Interviewer: What is the target, and where does the binder sit?

Designer: It is an SH3 domain-containing protein from Chloroflexota, possibly just one domain of it. The site is mostly strands, with neighbouring loops and a little helix, and it mixes aromatic and charged side chains.

Interviewer: The target sequence is: MHYRVVADHVRSHDNTICFERGESIRVEQPDARYPGWWWCTDRRGRSGRVHESYFEEEDYRFVAREDYDARELTVCAGEVVEALDVRGDWALCRNSARETGWVPLAKLAPVASC

The starting binder is an antibody Fv: VH: QVQLQESGPGLVKPSETLSLTCTVSGGLSKSVLIAYGWIRQPPGKGLEWIGSIRYKGRTDYNPSLKSRVTISVDTSKNQFSLKMNSMTAADTAVYYCARAYIMNPSDFSSVQSYIFNYWGQGTLVTVSS VL: QSALTQPPSVSGAPGQRVAISCTGSSANIGAGNKVHWYQQLPRTAPKLLIYGNDIRASGVPDRFSGSQSGTSASLVITGLQPEDEADYFCQSFDRSLGAEVFGTGTKVTVL

Here is the predicted structure of the unmutated complex.
Amino acid sequence: MHYRVVADHVRSHDNTICFERGESIRVEQPDARYPGWWWCTDRRGRSGRVHESYFEEEDYRFVAREDYDARELTVCAGEVVEALDVRGDWALCRNSARETGWVPLAKLAPVASC
Amino acid sequence: QVQLQESGPGLVKPSETLSLTCTVSGGLSKSVLIAYGWIRQPPGKGLEWIGSIRYKGRTDYNPSLKSRVTISVDTSKNQFSLKMNSMTAADTAVYYCARAYIMNPSDFSSVQSYIFNYWGQGTLVTVSS
Amino acid sequence: QSALTQPPSVSGAPGQRVAISCTGSSANIGAGNKVHWYQQLPRTAPKLLIYGNDIRASGVPDRFSGSQSGTSASLVITGLQPEDEADYFCQSFDRSLGAEVFGTGTKVTVL
């Protein structure tokens, strides 16, 4: 699915959480702005937003259902990006330079099909 | 927007079973980070956690009550329930249902704990003959 | 004999500061288990006020704050207002009981 960027987005956090499927994740608190997103910490102590759909519960632990990187993508208005995944109010996007990262859906509009 | 409402009898005879139901407006959350629980408060006294249940049915109970408590969920009705056997006068209390976040209790624990952020209005249950 | 002990009552005039202690043990707060605080207005259900020791729940005024040290936690109300007259309960997980535990409760009176 392709989207046009309708407002600039600047990456808001560096050195953010990332993990592989099966890793244990600590859930710290719900995100105040984005429902379904939670601030979490990986085993290396890095923090970031994780959508609740990335978790499973095993034996009183939260574990990753799939690989994840919380990195955000900096984009400018007018760019066209490809959405690789959508979770809550964020999309995992790829730009024309083949860089990937999360962008708020509020800053994206669908490209009309022919 | 989440609203919880307890329903069930307000009077129970000694030795009988209490059965309460909580209806969750807007539906039960399927998130693994959300649970539903029962807390009671004897008149003029403090709060006691009874137990909690997940959407998929796993339960945690207060060990002091576990032998006589069952909590269950009915996903088709957006409800969860409390059954408590062998009621006595000491069980007279306001019974609350609640929705909780599930989080680790400390930075170094794998054990999960509950933060109750939505509560029903409570229902008084009196145990009297 | 609760695992989390609070003073039965505290009082203050409007605009003053009150503090409510929650005294635990090595099995709960002293194990690093976080403390949550609830406000219960007369004849109403409890309402989450503070969680994770010091995080205010949505819609809670910034005159409410929480802290933890050692085996104890504290809830502080600054700029006390008449609507703050209520019962306040702390909560923490207790490893030895295997249960969520609420504190004994503190009645705040606004003079």

How should we read the positions and outcomes?

Designer: HC and LC mark the binder's heavy and light chains, each numbered sequentially rather than by an antibody scheme. Every structure and outcome here is a computer prediction, with no laboratory measurement behind it.

Interviewer: What would you expect from HC Val32Ile, in CDR-H1?

Designer: Weaker binding is predicted. The valine rests against target Phe55 and Phe62, whereas with isoleucine the binder cannot be placed reliably. There may be little room for an extra carbon, but that is an inference. The starting design stays.

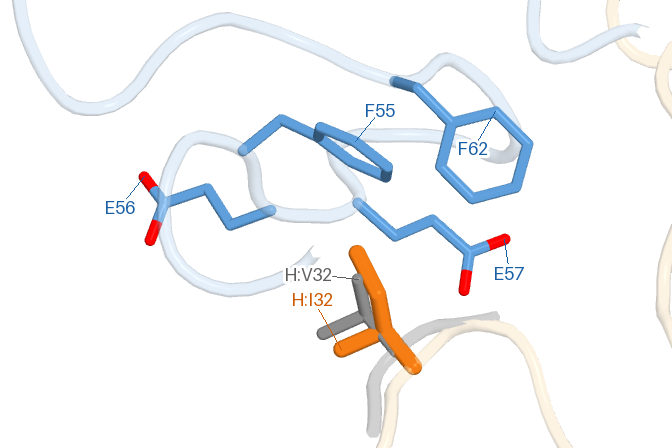
HC Val32Ile beside target Phe55, Glu56, Glu57 and Phe62, with the old side chain gray, the new one orange and target residues blue. Dashes in these pictures mark polar contacts in a single prediction; some don't hold up in repeat predictions, and the text doesn't count them.

Interviewer: How would you characterise the impact of HC Leu33Tyr/Tyr101Val/Gln112Ile on the bound state?

Designer: It is predicted to be destabilised, so none is kept. HC Leu33, in CDR-H1, nestles among target Val27, Trp38, Glu52, Phe55 and Phe62. In CDR-H3, HC Tyr101 lies against target Pro30 and Trp38, and HC Gln112 against target Tyr60 and Phe62. The variant has no trustworthy bound arrangement. Burying a hydroxyl or losing a ring could be costly, but the blame cannot be divided.

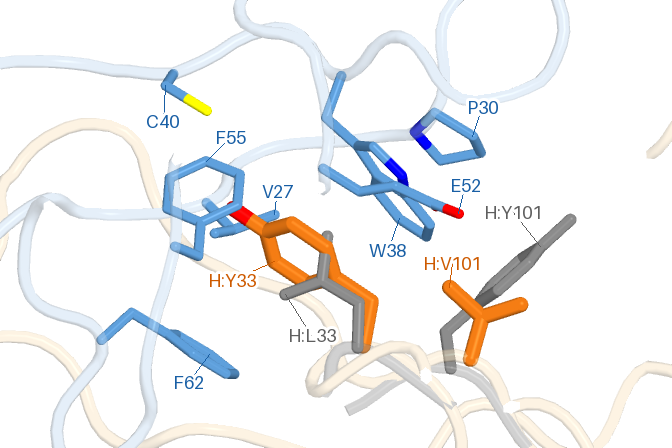
HC Leu33Tyr/Tyr101Val laid onto the earlier design's pose, with target residues including Val27, Pro30, Trp38, Phe55 and Phe62.

Interviewer: Rate HC Leu33Phe alone: helps, hurts, or neutral?

Designer: It helps, in the prediction, and gives the best design so far. Phenylalanine keeps leucine's target neighbours: Val27, Trp38, Glu52, Phe55 and Phe62. HC Ile34 now meets target Trp38, while LC Tyr51 leaves target Pro30. A larger, nonpolar ring probably fills this aromatic pocket more completely.

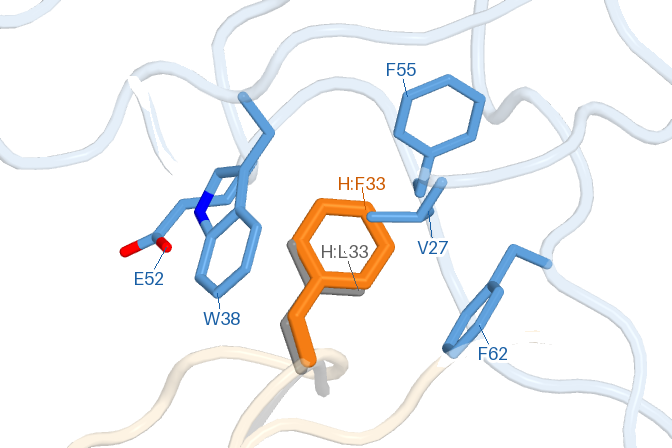
HC Leu33Phe among target Val27, Trp38, Glu52, Phe55 and Phe62.

Interviewer: Would one anticipate HC Gln112Leu binding less well than the best design so far?

Designer: No, better binding is anticipated, and it carries forward. Glutamine touches target Tyr60 and Phe62 and hydrogen bonds to the Tyr60 backbone. Leucine gives up that bond, keeps both rings and reaches target Glu57. A hydrophobic side chain seems to suit this patch, even though HC Arg58 loses contact with target Tyr60 and LC Lys34 approaches the likewise positive target Arg26.

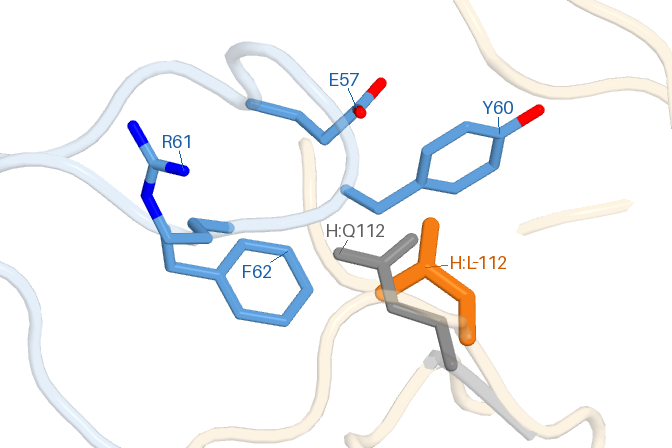
HC Gln112Leu with target Glu57, Tyr60, Arg61 and Phe62.

Interviewer: Assess whether HC Ser110Asp, in CDR-H3, damages binding.

Designer: It does; predicted binding suffers badly, so serine stays. Either residue only grazes target Tyr60. Elsewhere, HC Arg58 returns to that tyrosine and LC Lys34 draws away from target Arg26. These contacts do not explain so large a loss. Possibly a negative charge is unwelcome near the target stretch carrying Glu57 and Asp59.

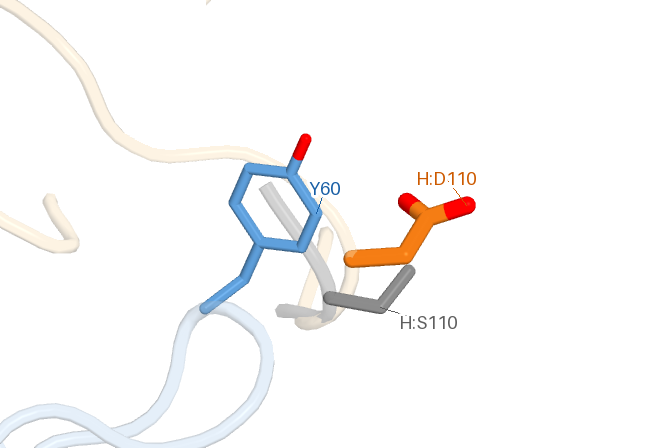
HC Ser110Asp near target Tyr60.

Interviewer: What would you expect if HC Tyr55Arg were applied, in CDR-H2?

Designer: Expect stronger binding, probably. The tyrosine has no lasting contact with the target, while arginine lies against target Glu56 and forms a salt bridge with it. HC Arg58 also gains a hydrogen bond to the backbone of target Glu57. A long, positive side chain appears to complement this acidic edge, and the replacement joins the best design so far.

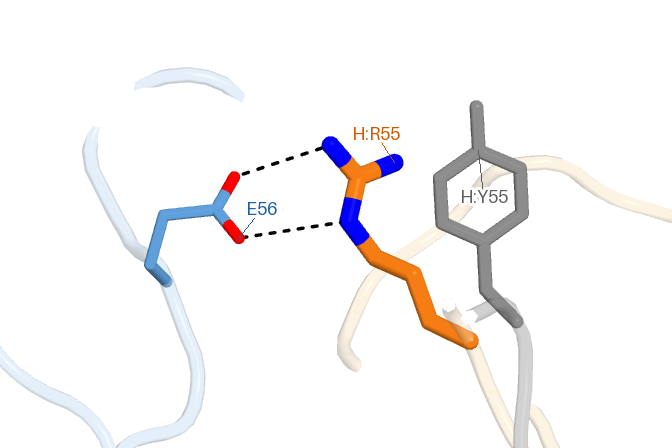
HC Tyr55Arg with target Glu56.

Interviewer: How does HC Phe108Thr, in CDR-H3, affect the bound state?

Designer: The modelled bound state is about as stable as before. Phenylalanine leans on target Ile25 and Arg43, and the smaller threonine finds no consistent partner. Those contacts apparently contribute little, so a visible contact need not be an important one. Phenylalanine is retained.

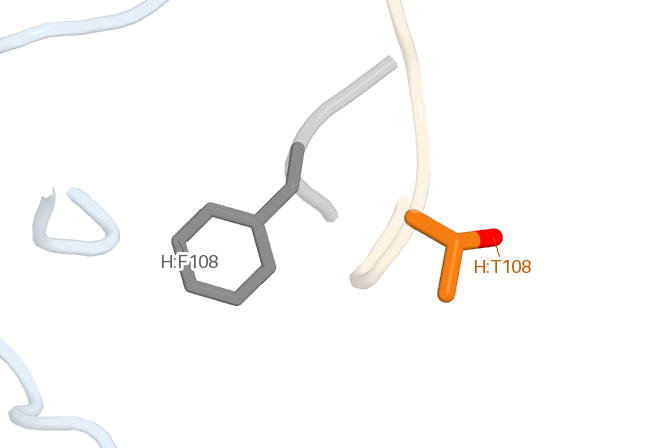
HC Phe108Thr, with the earlier binder laid onto the new pose and no target residue close enough to draw.

Interviewer: Does LC Ile55Tyr, in CDR-L2, rate as helpful, harmful or neutral?

Designer: Neutral, as computed. Both side chains rest on target Gln29, and HC Arg54 slips off target Tyr60. The ring finds no new partner, which may be why its bulk brings nothing. Isoleucine stays.

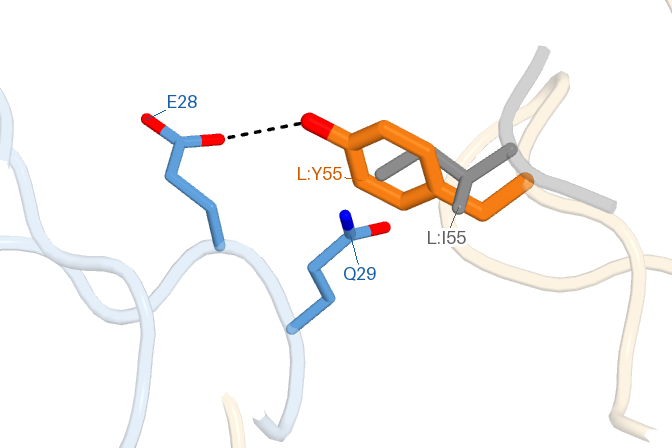
LC Ile55Tyr beside target Glu28 and Gln29.

Interviewer: Would one anticipate HC Thr59Ala/Asp107Ser/Leu112Glu binding less well than the best design so far?

Designer: Yes, far weaker binding is predicted, and the set is dropped. Beforehand, HC Thr59 in CDR-H2 just brushes target Tyr60, HC Asp107 in CDR-H3 forms a salt bridge with target Arg26, and HC Leu112 sits against target Glu57, Tyr60 and Phe62. Afterwards there is no dependable placement to inspect. Putting glutamate beside an acid and aromatic rings is a plausible culprit, but this round cannot separate it from the other replacements.

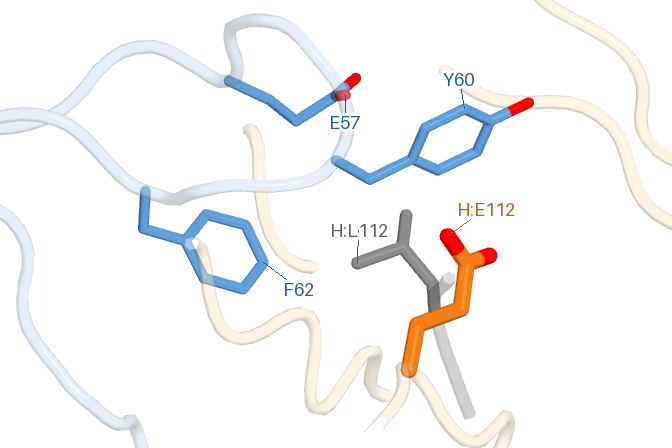
HC Leu112Glu laid onto the earlier design's pose, with target Glu57, Tyr60 and Phe62.

Interviewer: Assess whether HC Ser31Asp, in CDR-H1, harms binding.

Designer: It doesn't; predicted binding holds about steady. Serine hydrogen bonds to target Glu52. Aspartate bonds to target Trp38 instead and touches both, but brings its negative charge close to that glutamate. Among nearby shifts, HC Val32 gains a backbone hydrogen bond with target Glu52 and leaves target Glu57. The gains and the repulsion may cancel, and serine remains.

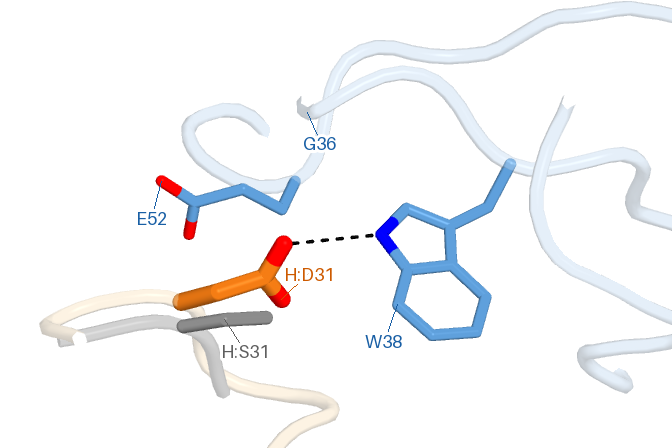
HC Ser31Asp with target Gly36, Trp38 and Glu52.

Interviewer: What would you expect from HC Leu112Gln, restoring the starting residue?

Designer: Weaker binding is expected. Glutamine recovers its hydrogen bond to the backbone of target Tyr60 and still touches Tyr60 and Phe62, but no longer Glu57. HC Arg58 loses its bond to the target Glu57 backbone, and added contacts elsewhere, such as HC Asn104 with target Arg26, evidently do not compensate. This supports the inference that nonpolar packing is worth more here than the hydrogen bond. Leucine stays.

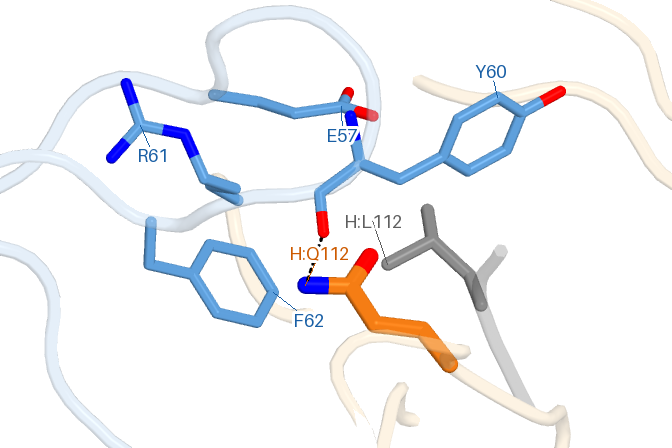
HC Leu112Gln with target Glu57, Tyr60, Arg61 and Phe62.

Interviewer: How would you characterise the bound state after LC Tyr51Met, in the framework?

Designer: Its predicted stability is essentially unaltered. Tyrosine now lies against target Gln29, methionine meets target Pro30 instead, and HC Arg54 loses touch with target Tyr60. It looks like an even trade, and tyrosine is kept.

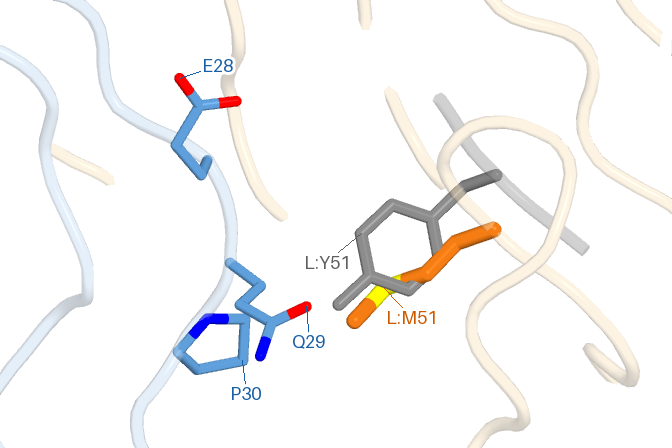
LC Tyr51Met beside target Glu28, Gln29 and Pro30.

Interviewer: Rate HC Arg54Lys, in CDR-H2: helps, hurts, or neutral?

Designer: Neutral, by prediction. Lysine preserves the salt bridge with target Glu57 but lacks arginine's contact with target Tyr60. That suggests the positive charge matters more than the exact shape. Arginine stays.

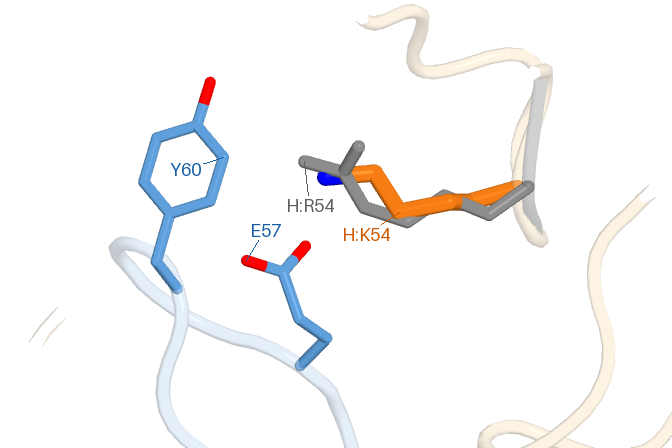
HC Arg54Lys with target Glu57 and Tyr60.

Interviewer: Would one anticipate HC Ser109Gly/Val111Asn/Leu112Phe, all in CDR-H3, binding less well than the best design so far?

Designer: No, one would anticipate better binding, and all are kept. HC Phe112 has leucine's target partners, Glu57, Tyr60 and Phe62. HC Gly109 skims target Tyr60 and Arg61 like the serine, and now Asp59 too, while HC Asn111, like the valine, scarcely reaches Tyr60. Elsewhere, HC Phe108 gains target Arg61, HC Arg54 shifts its packing from target Tyr60 to Glu57, and HC Asp107 loses its salt bridge with target Arg26. Ring against ring may fit better, or glycine may let the loop settle, but no single replacement can take the credit.

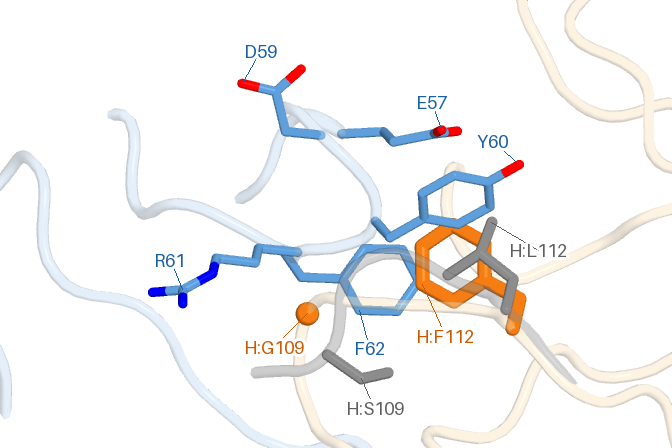
HC Ser109Gly/Leu112Phe with target Glu57, Asp59, Tyr60, Arg61 and Phe62.

Interviewer: Which design comes out best overall?

Designer: The one carrying HC Leu33Phe/Tyr55Arg/Ser109Gly/Val111Asn/Gln112Phe, with the LC unchanged. It is predicted to bind far better than the start, and its interface is modelled with confidence.

Its sequence is: VH: QVQLQESGPGLVKPSETLSLTCTVSGGLSKSVFIAYGWIRQPPGKGLEWIGSIRRKGRTDYNPSLKSRVTISVDTSKNQFSLKMNSMTAADTAVYYCARAYIMNPSDFGSNFSYIFNYWGQGTLVTVSS VL: QSALTQPPSVSGAPGQRVAISCTGSSANIGAGNKVHWYQQLPRTAPKLLIYGNDIRASGVPDRFSGSQSGTSASLVITGLQPEDEADYFCQSFDRSLGAEVFGTGTKVTVL

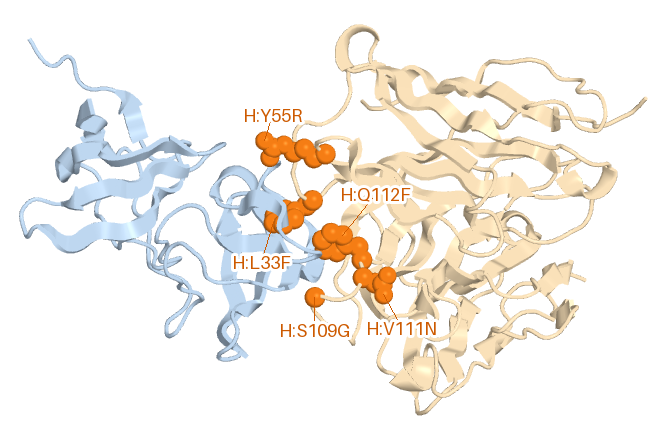
The whole final complex, with the target pale blue, the binder pale orange and side chains that differ from the start as orange spheres.

Interviewer: So what does this target want from a binder?

Designer: The predictions favour nonpolar side chains against its aromatic residues. At HC 33, phenylalanine beats leucine in the pocket around target Trp38, Phe55 and Phe62. At HC 112, facing target Tyr60 and Phe62, leucine beats glutamine, and phenylalanine features in the best combination. HC Val32 and HC Tyr101 add packing on the same aromatic surface.

They also favour positive charge in CDR-H2. In the best design, HC Arg54, Arg55, Lys56 and Arg58 form a network of salt bridges with target Glu56 and Glu57, and lysine appears to serve about as well at HC 54. The replacements tried at HC 31, HC 108, LC 51 and LC 55 make little computed difference.

The predictions argue against isoleucine at HC 32, glutamine at HC 112 and especially aspartate at HC 110. Both HC Leu33Tyr/Tyr101Val/Gln112Ile and HC Thr59Ala/Asp107Ser/Leu112Glu are disfavoured as sets, though their members are never judged alone.